# Nanobody design against a Veillonella DUF1828 domain-containing protein

Target sequence: MNDIKIELIEKFDRWYEFSIYMRAGDFSGKTNFGIMFSDYEKLICDIEKMYMELEGEFLINYEDSDDYVKARFKKYGHLEISAQLGGSWNENFVRLLMHTDQTMLGIILQQLKQLSR

Starting nanobody, numbered sequentially along the chain: QVQLVESGGGLVQAGGSLRLSCAASGSISRFLRSGWYRQAPGKQRELVAAIVRGGKIIYADSVKGRFTLSRDNAKNTVYLQMNSLKPEDTAVYYCNVLLNDQYWGQGTQVTVSS

A model of the two together, with the target as the first chain:
Amino acid sequence: MNDIKIELIEKFDRWYEFSIYMRAGDFSGKTNFGIMFSDYEKLICDIEKMYMELEGEFLINYEDSDDYVKARFKKYGHLEISAQLGGSWNENFVRLLMHTDQTMLGIILQQLKQLSR
Amino acid sequence: QVQLVESGGGLVQAGGSLRLSCAASGSISRFLRSGWYRQAPGKQRELVAAIVRGGKIIYADSVKGRFTLSRDNAKNTVYLQMNSLKPEDTAVYYCNVLLNDQYWGQGTQVTVSS
């Protein structure tokens, strides 16, 4: 069972903070990210383009952190989502790989758009 | 679990200065956000200033140019230097960090009199 949940933590002026939870099979993890509003707007636009074209990639990461969520279209409309959630170096973390399609990208887009509401 | 201890609040005349300190019980450089919020009576808690991961500092528009946020990673302490204080700055100031959860200090009262 694959799952993803993106939830707002806090929003002020030009800074959005949110959590990402992901599950791939029996493995799950959760971590927090932050993004400046201008980068958030670009991320939304990039994902909208990916959804329409079924190609391209996006990366959610944070400086000085090993945590990330990356989604990339592969051959035959396959969407590969890879992530590291939970920490850096000598801390607990989960590294996930999810094989999916544009349906999951649509879920991600919808949840990301909810951050601005 | 992270524990936060604020200090440095008090009563000051308009135009005066105060410096708030917040000591954390963990490595402050690991936090996604560390900084200060304030809440005046009858108002919602609002951001004052925050250092976000990557070292960027975000200030509320109402305090830009008057307040300076800094941190000392060796002491796990965040400082808020408040200059040119106005009566509108009167509030309880809370140290706040975000890691896996949000953590809040107990609050320190700042009162700016005319």

All structures and effects described here came from computational prediction and may not reflect real binding.

## Step 1: Arginine in place of Gly54

The starting nanobody was the first template, meaning the best design so far. Arginine went in place of its CDR2 residue Gly54, which only grazed target Glu63. The substitution greatly reduced predicted affinity. No reliable binding pose emerged, perhaps because the loop needed glycine's small size or flexibility.

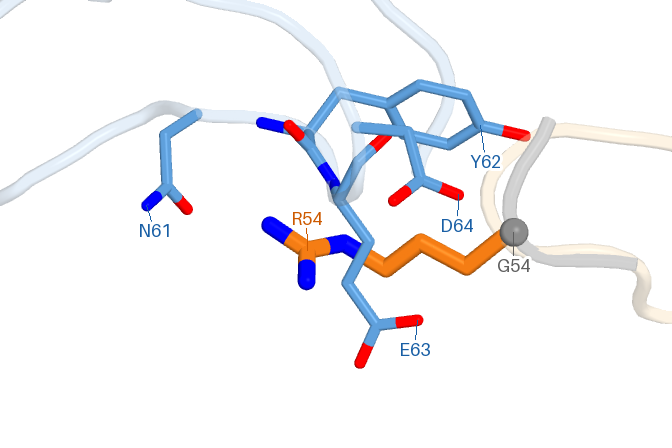
Arginine (orange) in place of Gly54 (gray), overlaid on the template's pose, with target residues Asn61 to Asp64 in blue. Each close-up shows one of several predicted models, with close polar atoms joined by dashes; the text goes by what most predictions agree on, which may be fewer bonds.

## Step 2: Tryptophan in place of Leu98

In CDR3, Leu98 rested against target Ile9 and Glu17. With tryptophan in its place, modelled binding moved sharply downward. The complex could not be placed with confidence, and the bulky indole may have been hard to accommodate.

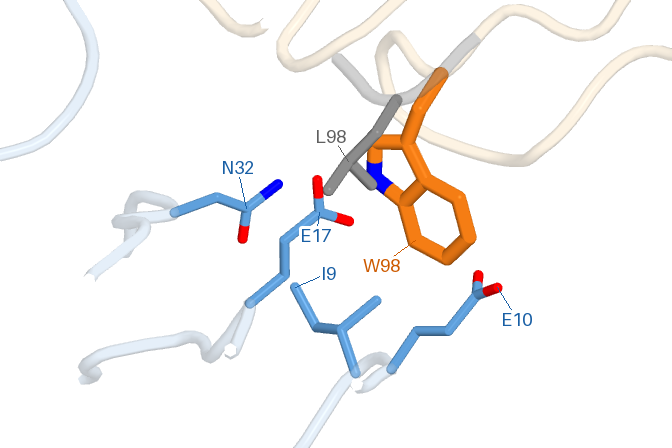
Tryptophan in place of Leu98, with target Ile9, Glu10, Glu17 and Asn32.

## Step 3: Asparagine in place of Arg33

Arg33 in CDR1 lay against target Phe12 and Glu17 and formed a salt bridge with the latter. Once asparagine replaced it, the binder was predicted to bind more loosely. The pose became uncertain, plausibly because a short, neutral amide could not reach the glutamate.

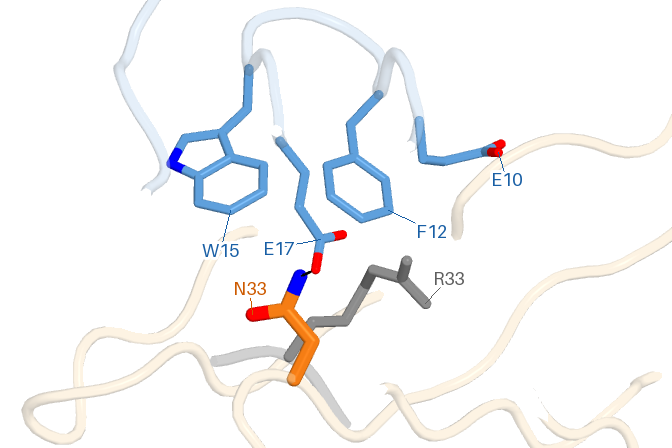
Asparagine in place of Arg33, with target Glu10, Phe12, Trp15 and Glu17.

## Step 4: Glycine in place of Arg33

Glycine at binder position 33 removed the side chain that met target Phe12 and Glu17. For predicted binding, this was strongly detrimental. No dependable pose was found, probably because both packing and charge pairing were gone.

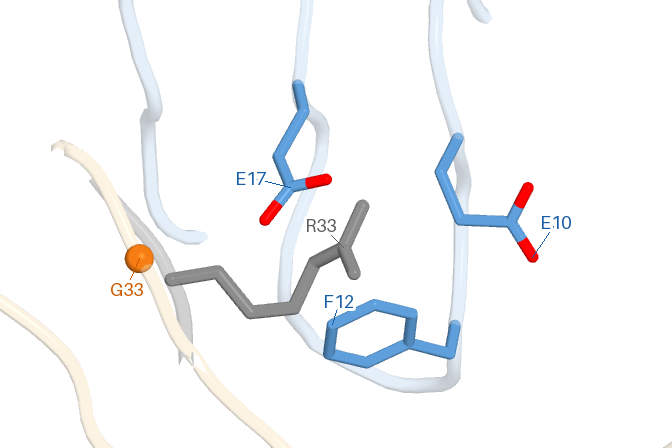
Glycine in place of Arg33, overlaid on the template's pose, with target Glu10, Phe12 and Glu17.

## Step 5: Mutations at positions 33, 59 and 100

The binder received histidine in place of Arg33, aspartate in place of Tyr59 and glutamine in place of Asn100. Arg33 had engaged target Phe12 and Glu17, Tyr59 had no lasting contact, and Asn100 only brushed target Asn32. Together, the substitutions were about neutral for predicted affinity, and the template was kept.

His33 retained both packing partners and hydrogen-bonded to target Glu17, while the Gln100 backbone bonded to target Asn32. Binder Leu32 lost contact with target Trp15 and Gly34. Histidine may have covered part of arginine's role, although its effect was not isolated.

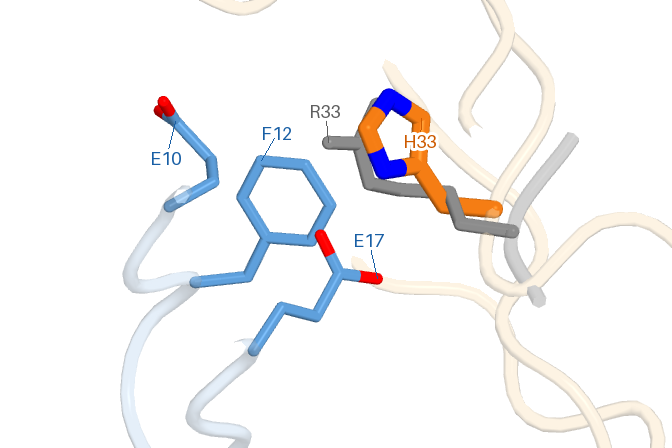
Histidine in place of Arg33, with target Glu10, Phe12 and Glu17.

## Step 6: Alanine in place of Val52

Val52 in CDR2 sat against target Trp15. After the change to alanine, computed binding fell far below the template's. The model settled on no clear pose, suggesting that a lone methyl group was too small to support the tryptophan ring.

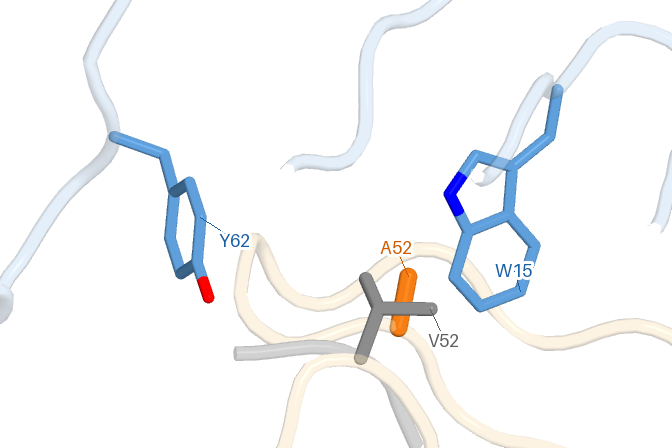
Alanine in place of Val52, with target Trp15 and Tyr62.

## Step 7: Glutamate in place of Arg33

This mutation reversed the charge of binder Arg33, the partner of target Phe12 and Glu17. With glutamate there, the binder was expected to bind much more loosely. It had no reliable pose, and repulsion from target Glu17 was a likely cause.

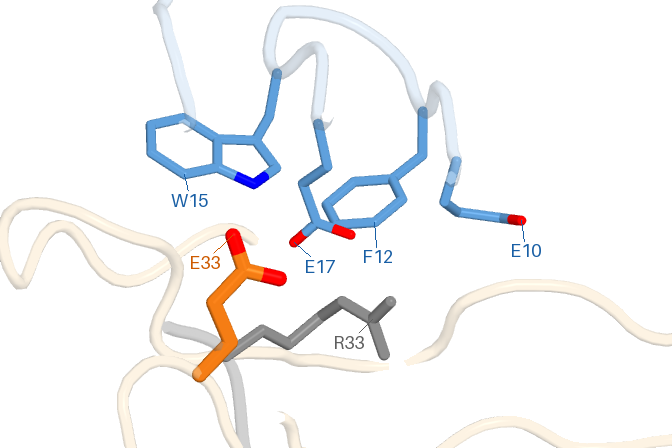
Glutamate in place of Arg33, overlaid on the template's pose, with target Glu10, Phe12, Trp15 and Glu17.

## Step 8: Glutamine in place of Gly54

Binder Gly54, in marginal contact with target Glu63, became glutamine. The mutation was detrimental to modelled binding and left the pose in doubt. Since neutral and positive side chains both fared poorly, size or backbone geometry seemed a likelier cause than charge.

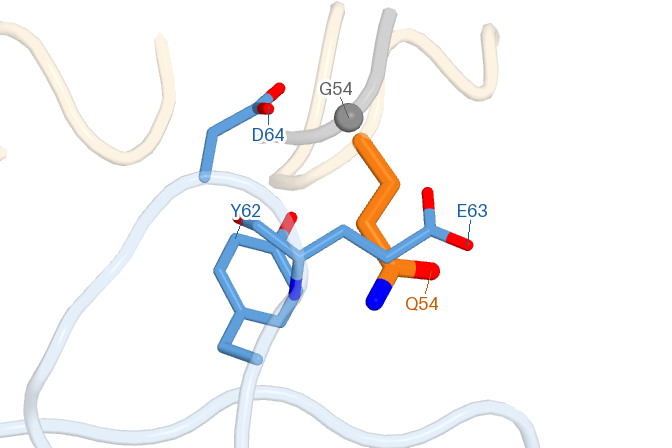
Glutamine in place of Gly54, overlaid on the template's pose, with target Tyr62, Glu63 and Asp64.

## Step 9: Mutations at positions 30, 52 and 54

This step put serine in place of Arg30, threonine in place of Val52 and arginine in place of Gly54. On the target, the old residues had respectively formed a salt bridge with Glu91, leaned on Trp15 and grazed Glu63. The substitutions reduced predicted affinity. No trustworthy pose remained to apportion the loss, though Arg54 had already been unfavorable alone.

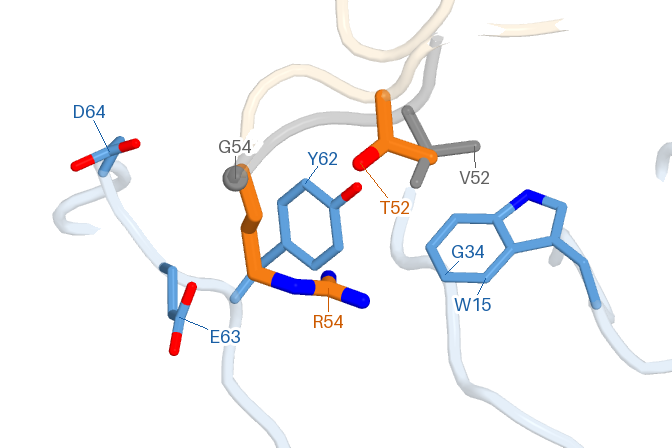
Threonine in place of Val52 and arginine in place of Gly54, overlaid on the template's pose, with target Trp15, Tyr62 and Glu63.

## Step 10: Histidine in place of Leu99

Leu99 in CDR3 used its backbone to hydrogen-bond to target Asn32. With histidine in its place, modelled binding moved upward, and the variant became the template. His99 kept the backbone bond, packed against target Trp89 and hydrogen-bonded to target Glu91. Its polar ring probably suited these aromatic and acidic neighbors better than leucine did.

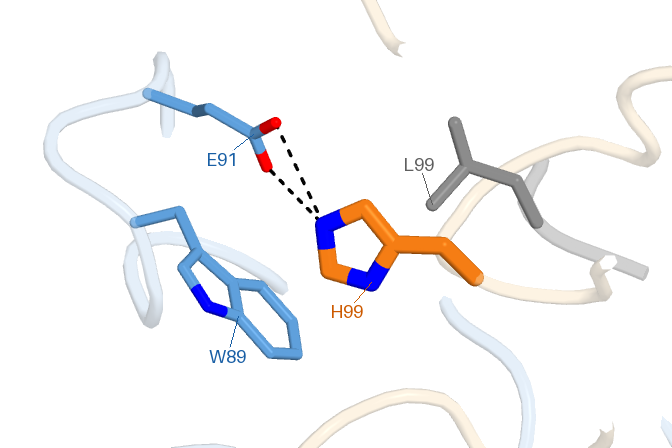
Histidine in place of Leu99, with target Trp89 and Glu91.

## Step 11: Mutations at positions 53, 56 and 58

CDR2 received tyrosine in place of Arg53, aspartate in place of Lys56 and glutamine in place of Ile58. Arg53 had touched target Tyr62, Lys56 target Met36, and Ile58 target Phe12, Asp13 and Trp15. With all three mutations, the binder was predicted to bind more tightly, and it became the template.

Tyr53 stayed against target Tyr62. Asp56 formed a salt bridge with target Arg14 and met Trp15, while Gln58 packed against target Phe12 and Asp13 and bonded to the latter's backbone. Binder Leu98 also gained contact with target Asn32, and binder Asn100 bonded to the backbone of target Gly86. Better charge matching near Arg14 may have helped, but no single mutation could be credited.

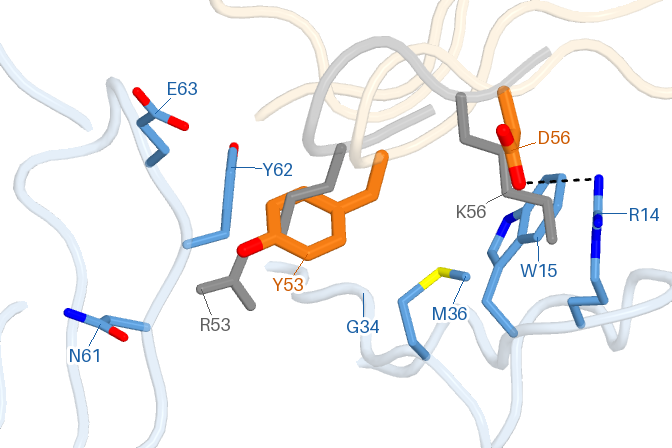
Tyrosine in place of Arg53 and aspartate in place of Lys56, with target Arg14, Trp15, Met36 and Tyr62.

## Step 12: Leucine in place of Val52

Binder Val52 now touched both Phe12 and Trp15 of the target. For predicted binding, leucine in its place was roughly neutral, so valine stayed. Leu52 had the same partners, and binder Tyr53 gained a hydrogen bond to the backbone of target Asp64. The extra carbon apparently fitted without adding much.

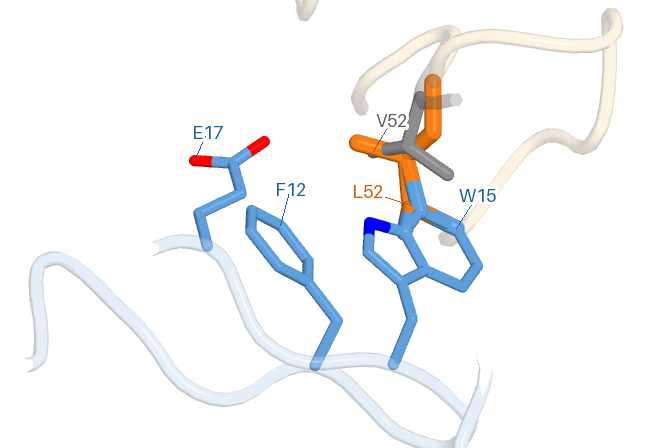
Leucine in place of Val52, with target Phe12, Trp15 and Glu17.

## Step 13: Mutations at positions 32, 53 and 98

Glutamate went in place of both Leu32 and Tyr53, and tryptophan in place of Leu98. Leu32 in CDR1 had covered target Asn32, Phe33, Gly34 and Tyr62, sharing the last with Tyr53, while Leu98 met target Ile9, Glu17 and Asn32. The substitutions greatly reduced computed affinity, and no convincing pose emerged. Burying two carboxylates may have been costly, but Trp98 alone had caused a large loss earlier.

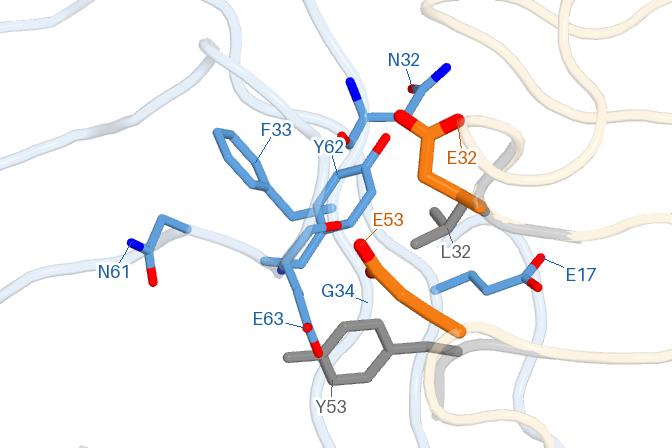
Glutamate in place of Leu32 and Tyr53, overlaid on the template's pose, with target Asn32, Phe33, Gly34 and Tyr62.

## Step 14: Asparagine in place of Val52

A polar amide replaced binder Val52, which lay against target Phe12 and Trp15. Per the model, binding moved sharply upward, and this variant became the template.

Asn52 touched only target Trp15. Nearby, binder Ala50 picked up target Phe12, Tyr53 hydrogen-bonded to the backbone of target Met36, and Asp56 packed against target Arg14. Asparagine's own contacts did not explain the gain, but it may have let CDR2 settle more favorably.

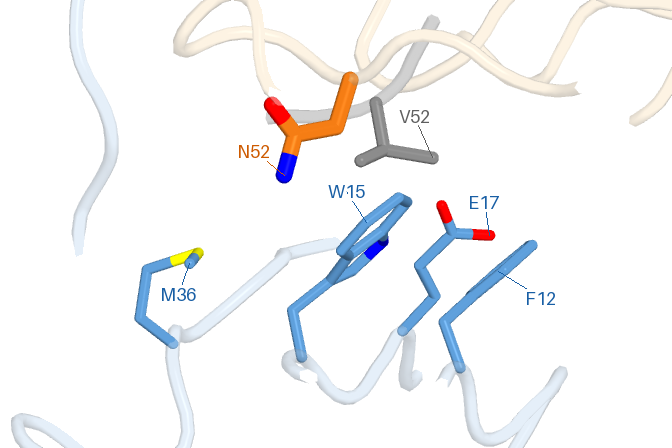
Asparagine in place of Val52, with target Phe12, Trp15, Glu17 and Met36.

## Step 15: Tryptophan in place of Leu98

In the updated template, Leu98 contacted target Ile9 and Glu17. Once tryptophan replaced it, the binder was expected to bind more loosely.

Trp98 touched target Ile9 and Asn32. Binder Ser29 and Arg30 gained hydrogen bonds to target Asp64, and Arg30 another to Ser88. However, target Glu10 lost its salt bridge with Arg33 and hydrogen bond with framework Tyr37, and binder Leu47 left target Phe12. The large ring seemed to shift the binder off that patch.

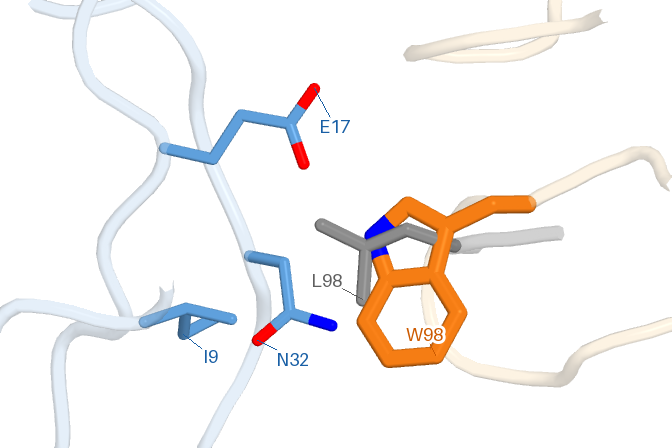
Tryptophan in place of Leu98, with target Ile9, Glu17 and Asn32.

## Step 16: Threonine in place of Asn52

Binder Asn52 rested on target Trp15. Threonine in its place was detrimental to predicted binding. The tryptophan contact survived, but binder Tyr53 lost its bond to target Met36, and His99 its packing against target Glu91. A branched, valine-like shape may have undone the loop arrangement that asparagine allowed.

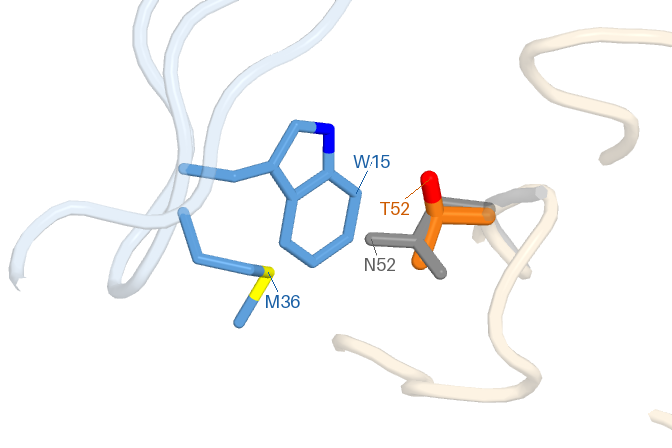
Threonine in place of Asn52, with target Trp15 and Met36.

## Step 17: Mutations at positions 52, 58 and 100

The binder took histidine in place of Asn52, threonine in place of Gln58 and serine in place of Asn100. Asn52 had touched target Trp15, Gln58 had engaged target Phe12, Asp13 and Trp15, and Asn100 had hydrogen-bonded to target Asn32, Gly86 and Glu91. The substitutions greatly reduced modelled affinity.

His52 added target Phe12, but Thr58 lost target Trp15 and the Asp13 backbone bond, and Ser100 lost target Gly86. Binder Arg30 and Phe31 gained contacts, while Arg33, Ala50 and Tyr53 lost their respective links to target Glu10, Phe12 and Met36. The shorter side chains possibly fell short of their partners, though the mutations could not be separated.

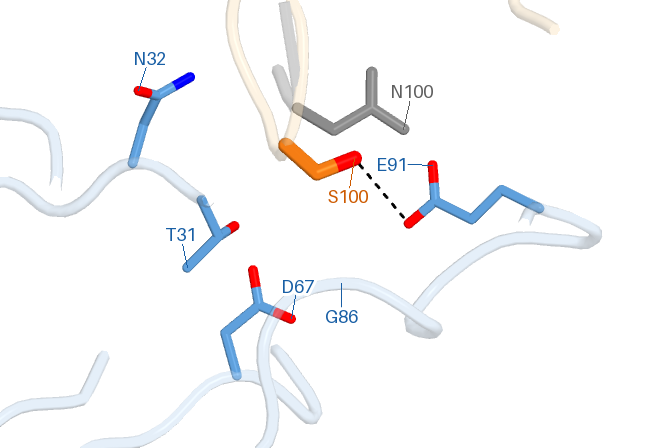
Serine in place of Asn100, with target Asn32, Gly86 and Glu91.

## Step 18: Glutamate in place of Asp56

Binder Asp56 lay against target Arg14, Trp15 and Met36, with a salt bridge to the arginine. After the change to glutamate, predicted binding moved neither clearly up nor down, and aspartate stayed. Glu56 kept these contacts, although binder His99 no longer packed against target Glu91. The site apparently accepted either length of acid.

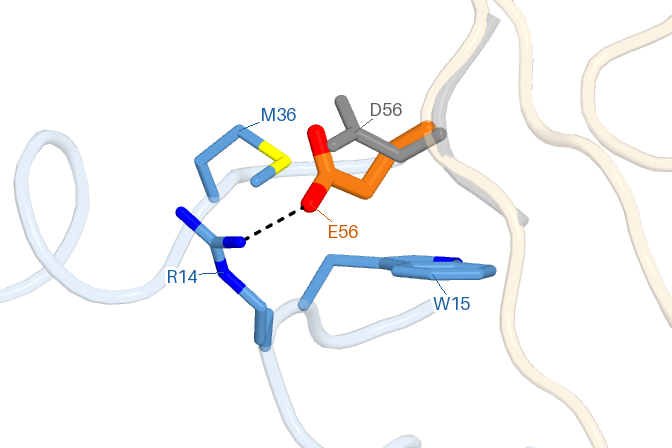
Glutamate in place of Asp56, with target Arg14, Trp15 and Met36.

## The final design

The best design came from step 14 and was predicted to bind far better than the start. It carried Asn52, Tyr53, Asp56, Gln58 and His99.

Final sequence: QVQLVESGGGLVQAGGSLRLSCAASGSISRFLRSGWYRQAPGKQRELVAAINYGGDIQYADSVKGRFTLSRDNAKNTVYLQMNSLKPEDTAVYYCNVLHNDQYWGQGTQVTVSS

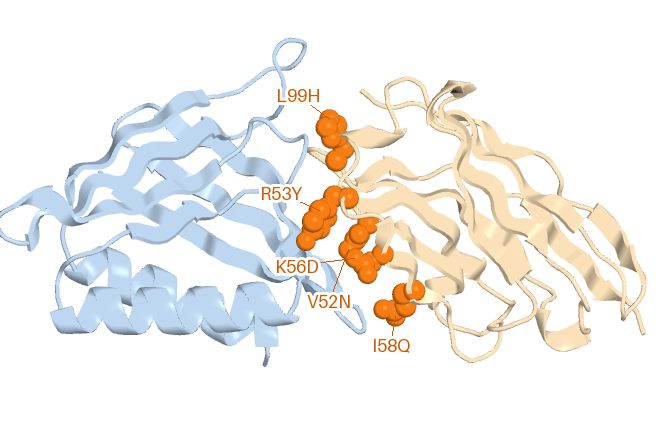
The final complex, with the target pale blue, the binder pale orange and side chains that differ from the start as orange spheres.

## What the predictions favored

In CDR1, the predictions favored arginine at 33, pairing with target Glu10 and Glu17, and leucine at 32, covering target Asn32 to Gly34 and Tyr62. Binder Arg30 paired with target Asp66, while Tyr37, Leu47 and Ala50 supported the patch at target Glu10 and Phe12.

In CDR2, they favored asparagine at 52 beside target Trp15 and glycine at 54. Tyrosine at 53, an acid at 56 facing target Arg14 and glutamine at 58 were favored as a group. In CDR3, they favored leucine at 98 against target Ile9 and histidine at 99 near target Glu91, with Asn100 supplying further hydrogen bonds.

The predictions argued against glycine, asparagine or glutamate at binder position 33, alanine or threonine at 52, long side chains at 54 and tryptophan at 98.